The target is a VRR-NUC domain-containing protein from Rogunavirinae: MVKVFHDKTSTDKAKEVVHQINSIAWVRHNHPEIFAFHVKNEGLKSIGTAMKDKQEGVIKGVSDILLIGPNGFAAIELKRAIKSDSKVSKEQKEFLEKVSETGGYAAICYGFEMFKLAIADYLSNSTNC

The starting design, a 63-residue minibinder, is: MSEDMRRLEELVRGAERGDSAAYEQTPTMFVAIILTNPANAEAGRVLRAAVRRLLRVSLRRAQ

The predicted pose of the binder on its target:
Amino acid sequence: MVKVFHDKTSTDKAKEVVHQINSIAWVRHNHPEIFAFHVKNEGLKSIGTAMKDKQEGVIKGVSDILLIGPNGFAAIELKRAIKSDSKVSKEQKEFLEKVSETGGYAAICYGFEMFKLAIADYLSNSTNC
Amino acid sequence: MSEDMRRLEELVRGAERGDSAAYEQTPTMFVAIILTNPANAEAGRVLRAAVRRLLRVSLRRAQ
């Protein structure tokens, strides 16, 4: 299941890139056991034979923050803190659903503070089945 | 095993040997497999096994 982390009371107007920078710095500092990374669309187009036929929209649906950690693979779609400031596309939702279907962790995070909650949730849930 | 899954195995072995380029390519290959393979037990098993191996590599690199 794709999880959603949102603080309805947030007034944080920071752009998505600020949340991304803060989130990557924070997870690397606080959880060195997690390998956090970003995948560029051009890398996806070139890496596998099967990828060359994929539509650009499908590739652009790939989440901005990807993790390999103690509880498996995770994909986190990071948005601005105020929900109305951005939209989650159909392709972004579909990617997150595919991650979940393969046994990975999938979440939408509205801002850096919500990303921190998602990491805590990720670390608490995947191995306790 | 698909060609992409064999390529992931090669990247993981490279990462285990300390090949930084191989290590850095593994996440892109994960995404490619997720995007191009039907959800099935084999793909899930292969990806989970790779995660365990890459976690050990990641911990060594963080030290």

Binder helix 2 lies across a largely nonpolar surface formed by target strand residues F35, F37, I68 and F73 and target helix residues including I47, M51 and F95. Binder helix 3 reaches the target loops around E33 and G69 to G72.

All structures and binding outcomes here are computed rather than measured, and may be mistaken. Each mutant is made from, and compared with, the best design so far, called the reference. Residues belong to the binder unless marked as the target's.

## Q25→F in helix 2

How does Q25→F fare against the starting reference?

Result: It is predicted to fare far worse. Q25 only grazes target I47, and the phenylalanine mutant cannot be placed reliably on the target, so contacts cannot explain the drop.

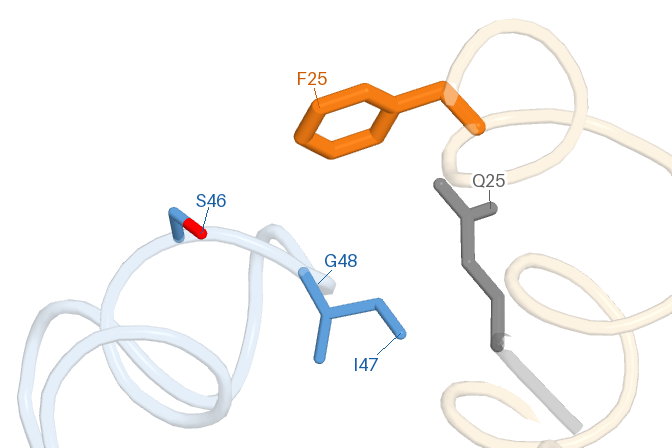
Q25→F overlaid on the earlier pose, with the old side chain gray, the new one orange and target S46, I47 and G48 blue. Here and below, any dashes link polar atoms that lie close in one sampled model; only those that persist from model to model count as bonds in the text.

## V51→S in helix 3

Suppose we swap in V51→S. Would that be an upgrade for binding?

Result: Yes, a predicted upgrade, and it becomes the reference. Both side chains rest against target G72, while I34 gains contact with target T102. A small polar group may suit this loop's exposed backbone better than branched valine does.

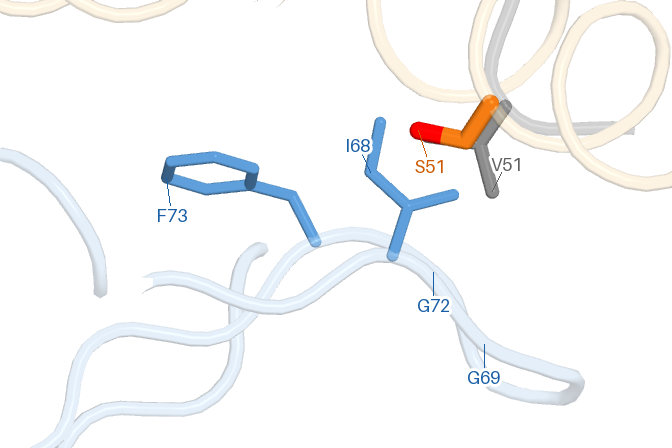
V51→S beside target I68, G69, G72 and F73.

## V31→I in helix 2

Is V31→I an upgrade?

Result: Yes, a computed upgrade, and the change is carried forward. Isoleucine keeps valine's contacts with target V62 and F95, and trades target L44 for I47 and L66. Its extra carbon probably fills this nonpolar hollow better, although neighbouring binder residues lose some contacts.

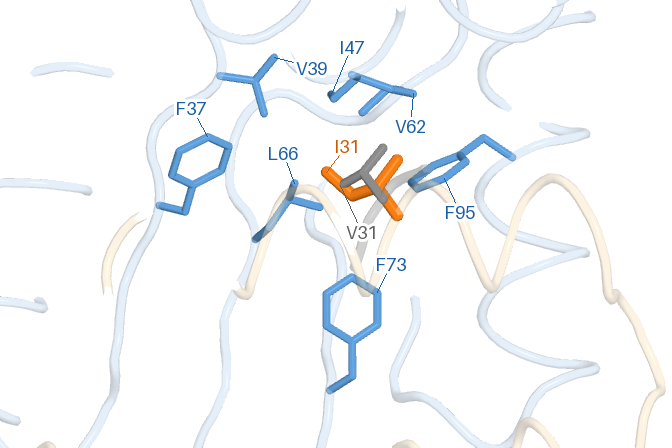
V31→I among target I47, V62, L66 and F95.

## L35→P in helix 2

How does L35→P compare with the reference?

Result: It fares worse in the prediction. Leucine meets target M51, V58 and F95; proline loses M51, and I31 comes away from target F95. Lacking a backbone amide hydrogen, proline may also distort the helix.

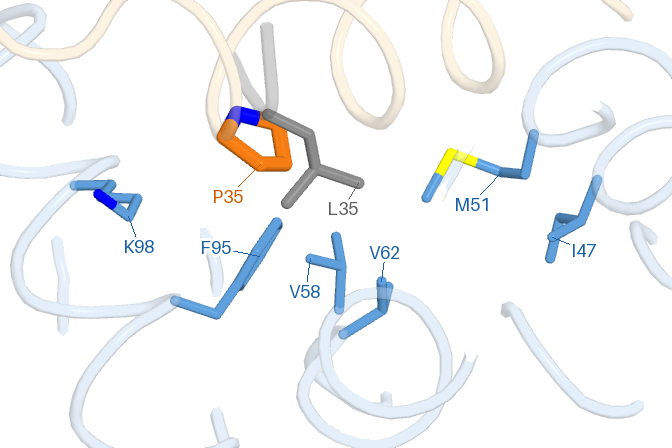
L35→P near target M51, V58 and F95.

## A32→Y in helix 2

Suppose we try A32→Y. Would binding improve?

Result: No, a downgrade is predicted. Alanine skims target A50 and M51, whereas tyrosine presses against both. Meanwhile P27 loses target F35 and I68, so accommodating the ring may cost packing elsewhere.

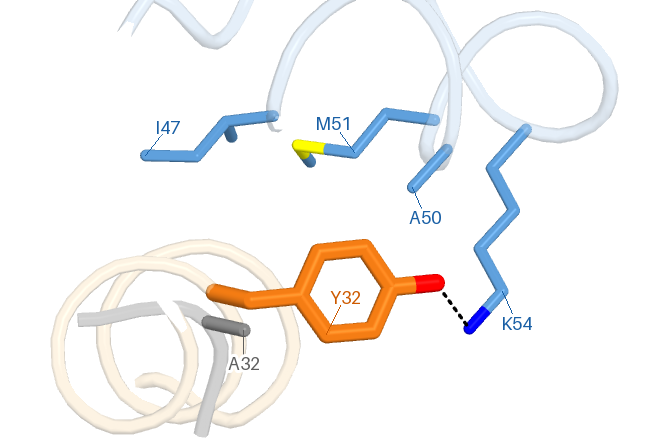
A32→Y beside target A50 and M51.

## I34→K in helix 2

Is I34→K an upgrade?

Result: No, a large predicted downgrade. Isoleucine nestles among target F73, K98, V99 and T102. Lysine keeps only the last, hydrogen bonding to its backbone, and the binder shifts. That bond seems a poor exchange for nonpolar packing.

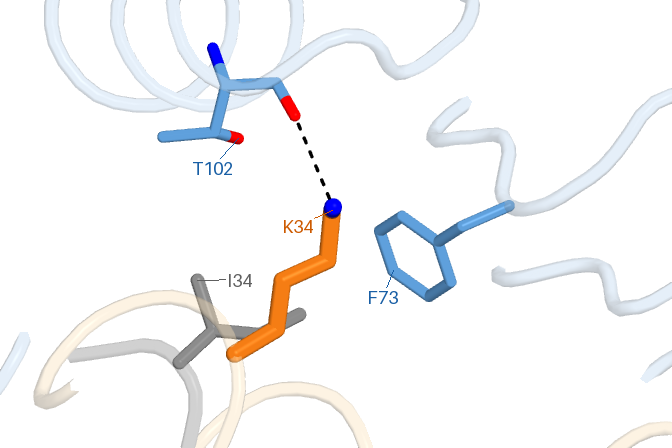
I34→K near target F73 and T102, with the old binder overlaid on the new pose.

## T28→F in helix 2

How does the T28→F mutant fare?

Result: Its modelled binding is worse. Threonine lies against target S46 and I47; phenylalanine keeps I47 and exchanges S46 for G43 and L44. P27 loses target I68, suggesting that the bulk disturbs the helix's seating.

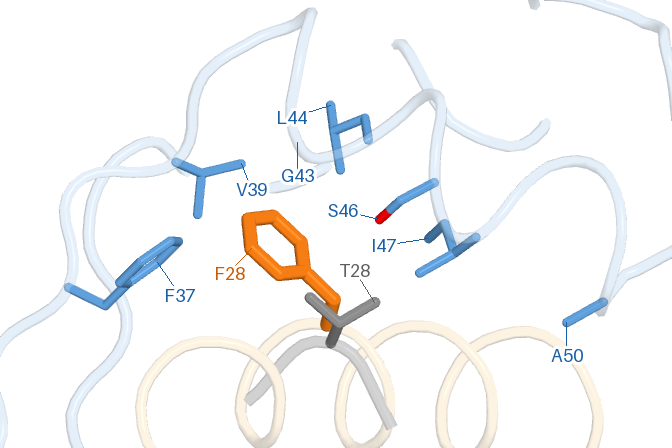
T28→F among target G43, L44, S46 and I47.

## S51→V in helix 3

Suppose we restore valine with S51→V, now that I31 is present. Would that help?

Result: No, the computed downgrade is large. Valine adds target I68 and F73 to serine's contact with target G72, but P27 loses target I68 and L55 loses target E33. Touching more residues locally need not mean a better overall fit.

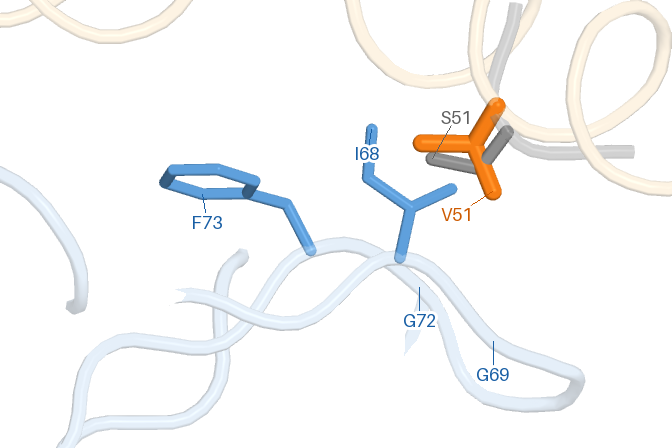
S51→V beside target I68, G72 and F73.

## Y23→W in helix 2

Is Y23→W an improvement?

Result: No, it is predicted to be far worse. Either ring meets target F35, but with tryptophan, P27 loses target I68 and I34 loses target T102. The larger ring may nudge helix 2 out of place.

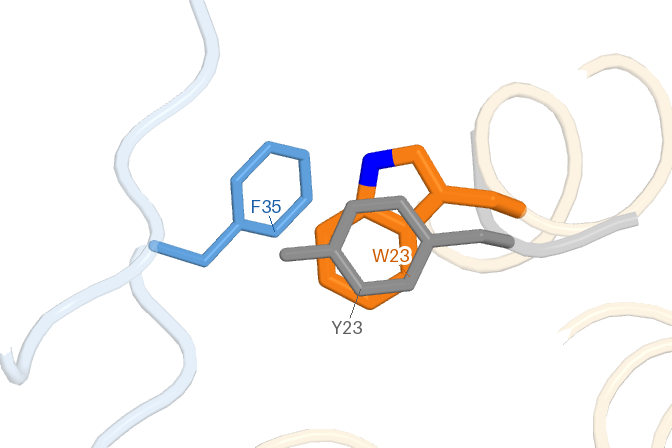
Y23→W next to target F35.

## L59→A in helix 3

How does L59→A fare against the reference?

Result: It is expected to fare worse. Leucine leans on target E33, while alanine makes no lasting contact. A methyl group is probably too short to reach this loop.

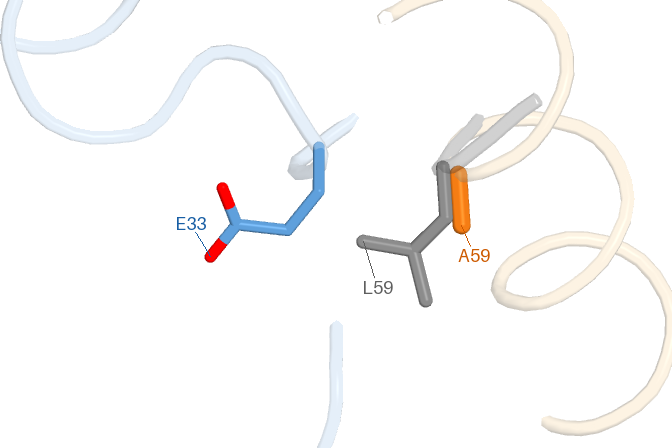
L59→A near target E33.

## G44→A in helix 3

Suppose we introduce G44→A. Would that be an upgrade?

Result: No, the prediction is more of a wash, and the reference stands. Glycine scarcely reaches target T102; alanine settles against it, and D4 gains a salt bridge with target K54. These additions bring no clear benefit.

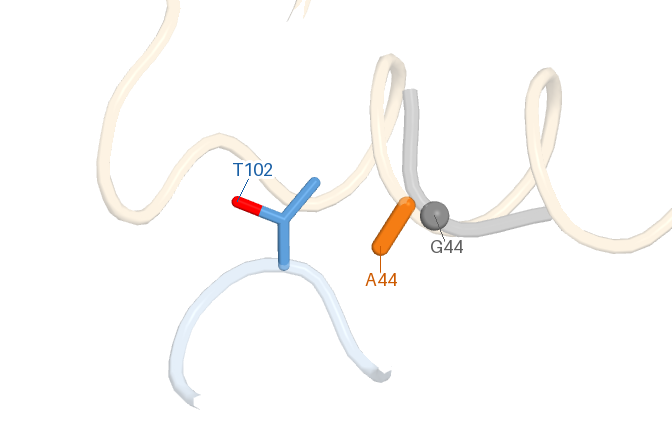
G44→A beside target T102.

## F30→V in helix 2

Is F30→V an upgrade?

Result: No, a steep modelled downgrade. Phenylalanine covers target I68 and F73, while valine just brushes the latter. P27, T28 and I31 also lose contacts, suggesting that the ring helps seat the whole helix.

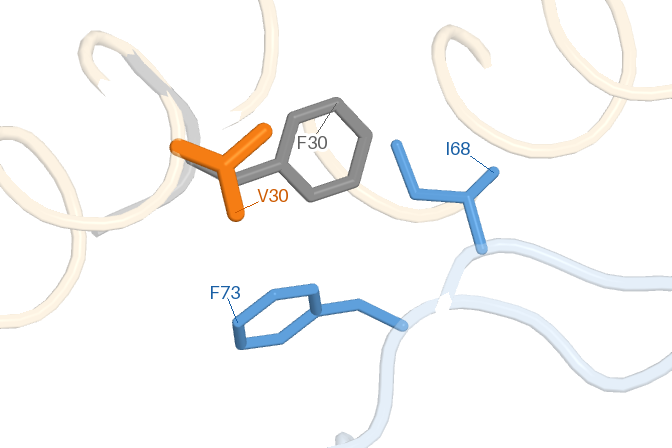
F30→V with target I68 and F73.

## L47→H in helix 3

How does L47→H measure up?

Result: It fares far worse in the prediction. Leucine makes only glancing contact with target T102, and the mutant has no dependable bound arrangement. Polar histidine might upset the binder's own packing, but the contacts leave the cause open.

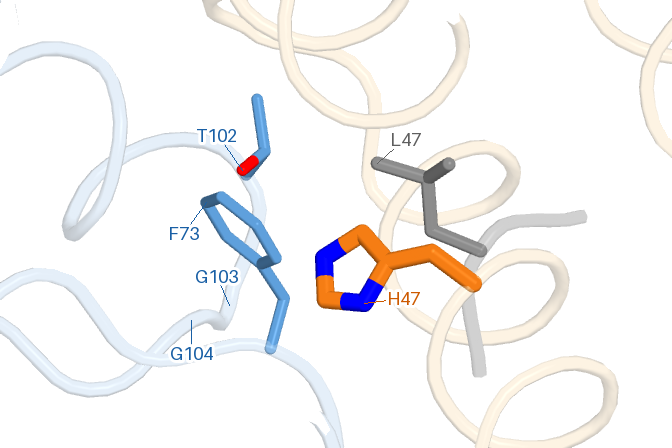
L47→H near target F73 and T102.

## L59→F in helix 3

Suppose we substitute L59→F. Would binding benefit?

Result: No, a large downgrade is predicted. Phenylalanine touches target E33 as leucine does, but L55 loses that residue and P27 loses target I68. With alanine also unfavourable, leucine's size and shape appear the better match.

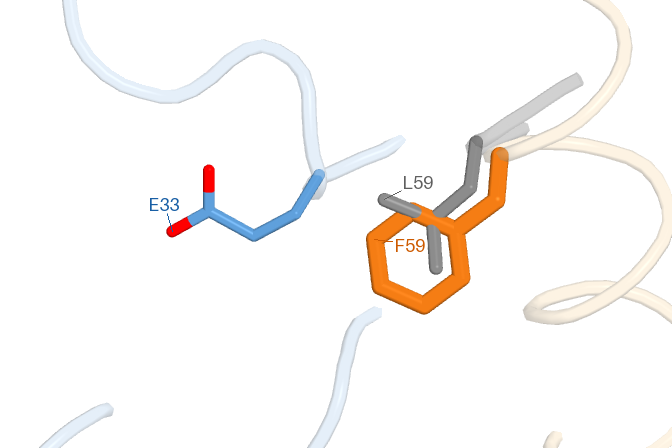
L59→F next to target E33.

## L55→S in helix 3

Is L55→S an upgrade?

Result: Yes, a predicted upgrade, and the new reference. Leucine rests on target E33 and P70; serine hydrogen bonds to the target E33 backbone and sits against target G69 and P70. Further hydrogen bonds appear from S51 to the backbone of target G69 and G72, and from S58 to that of target P32. The smaller residue probably lets helix 3 approach the loops, outweighing some lost packing at I34, P38 and L59.

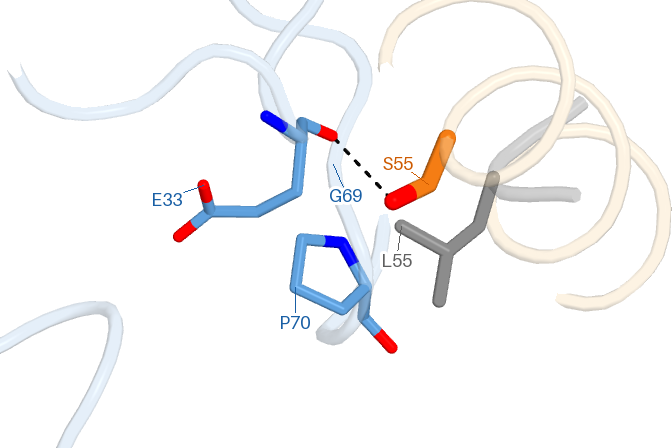
L55→S among target E33, G69 and P70.

## L35→D in helix 2

How does L35→D fare against this reference?

Result: About equally, by prediction, so leucine stays. Aspartate gives up target M51, V58 and F95 for target I59, and forms a salt bridge and a backbone hydrogen bond with target K98. These polar links plausibly offset the lost packing.

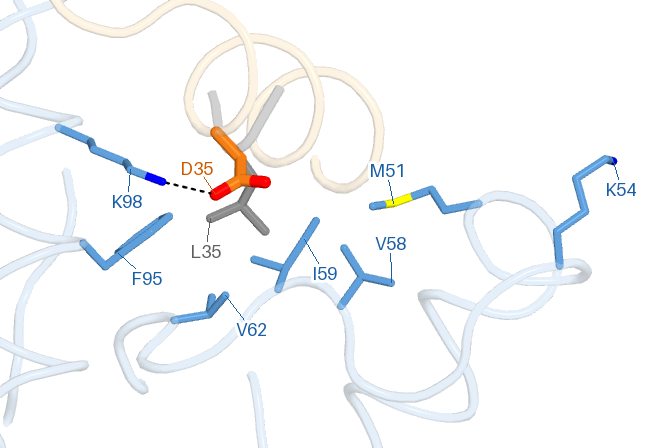
L35→D among target M51, V58, I59, F95 and K98.

## A32→W in helix 2

Suppose we put in A32→W. Would that be an upgrade?

Result: No, a computed wash, and the change is not kept. Alanine contacts target A50, whereas tryptophan reaches target I47 and M51. Losses at T28 and L35 may cancel that gain. Since this ring is tolerated, size alone cannot explain tyrosine's result on an earlier reference.

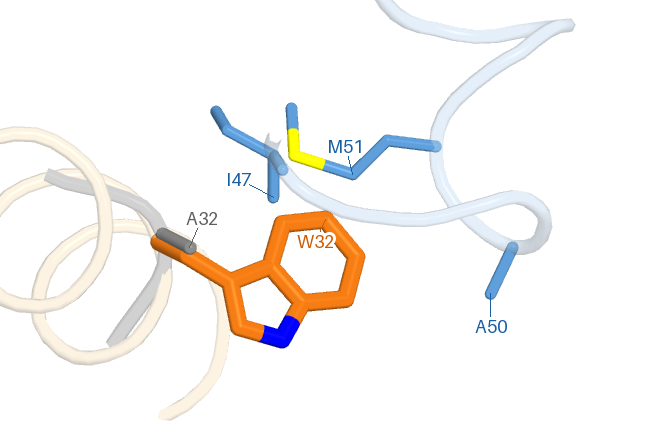
A32→W beside target I47, A50 and M51.

## T26→W in helix 2

Is T26→W an improvement?

Result: No, a large predicted downgrade. Threonine hardly reaches target F35 and I68, while tryptophan spreads over both and over target F37, L66, L67 and F73. However, P27 loses target F35 and I68, and T28 loses target F37. The ring seems to displace its neighbours from surface they already cover.

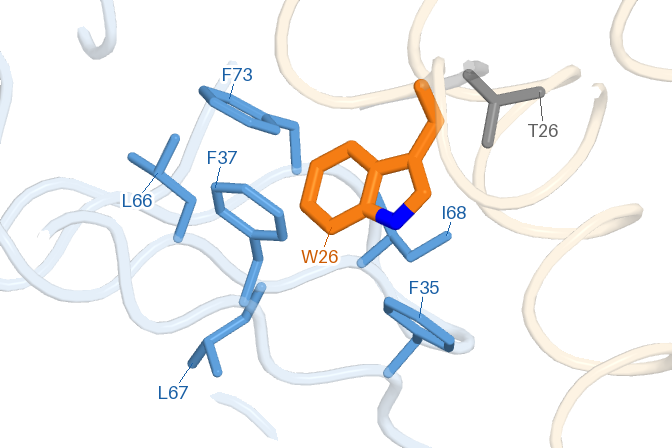
T26→W with target F35, F37, L66, L67, I68 and F73.

## A32→R in helix 2

How does A32→R compare with the reference?

Result: It is predicted to fare about equally, so alanine stays. Arginine loosens alanine's contact with target A50 and forms no salt bridge with the target. T36 gains target M51 while T28 loses target F37 and S46, apparently an even trade.

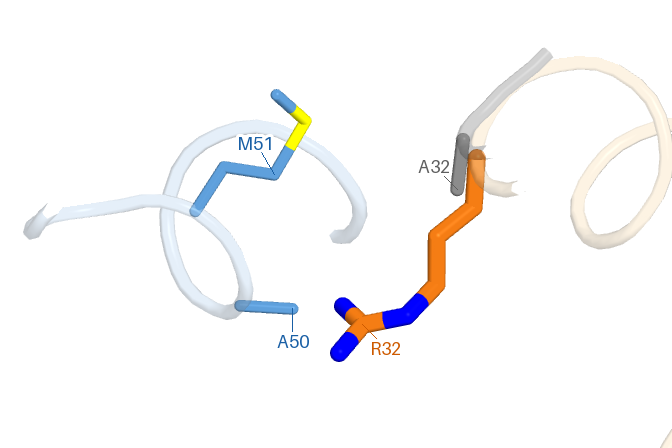
A32→R near target A50 and M51.

## What the target wants

The best design carries V31→I/V51→S/L55→S: MSEDMRRLEELVRGAERGDSAAYEQTPTMFIAIILTNPANAEAGRVLRAASRRLSRVSLRRAQ

It is predicted to bind far better than the start, with a confidently modelled interface.

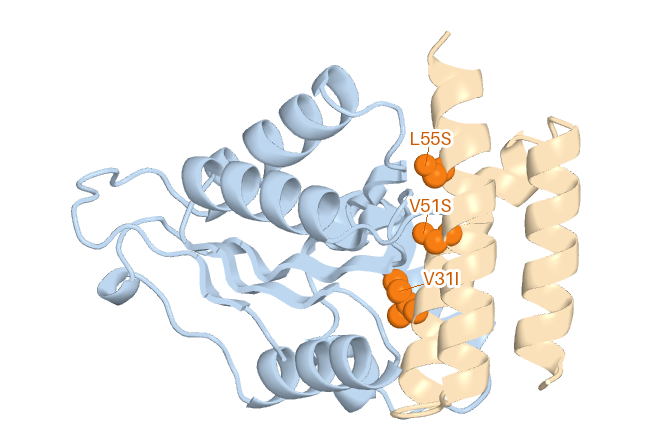
The final complex, with the target pale blue, the binder pale orange and the V31→I/V51→S/L55→S side chains as orange spheres.

On helix 2, the predictions favor closely fitted nonpolar side chains: phenylalanine at 30 over target I68 and F73, isoleucine at 31 against target V62, L66 and F95, and isoleucine at 34 among target F73, K98 and V99. Y23, P27 and T28 extend this face across target F35, F37 and I47. Position 35 accepts either leucine's packing or aspartate's pairing with target K98, and nothing tried at 32 beats alanine.

On helix 3, they favor small hydrogen bond donors, with serines at 51, 55 and 58 engaging the backbone of the target's loops. Leucine is the preferred choice among those tried at 47 and 59.

They argue against added aromatic bulk at 23, 25, 26, 28 and 59, and against valine at 30 or 51, tyrosine at 32, lysine at 34, proline at 35 and histidine at 47. Overall, they favor side chains that fit their own patch without pulling their neighbours off the target.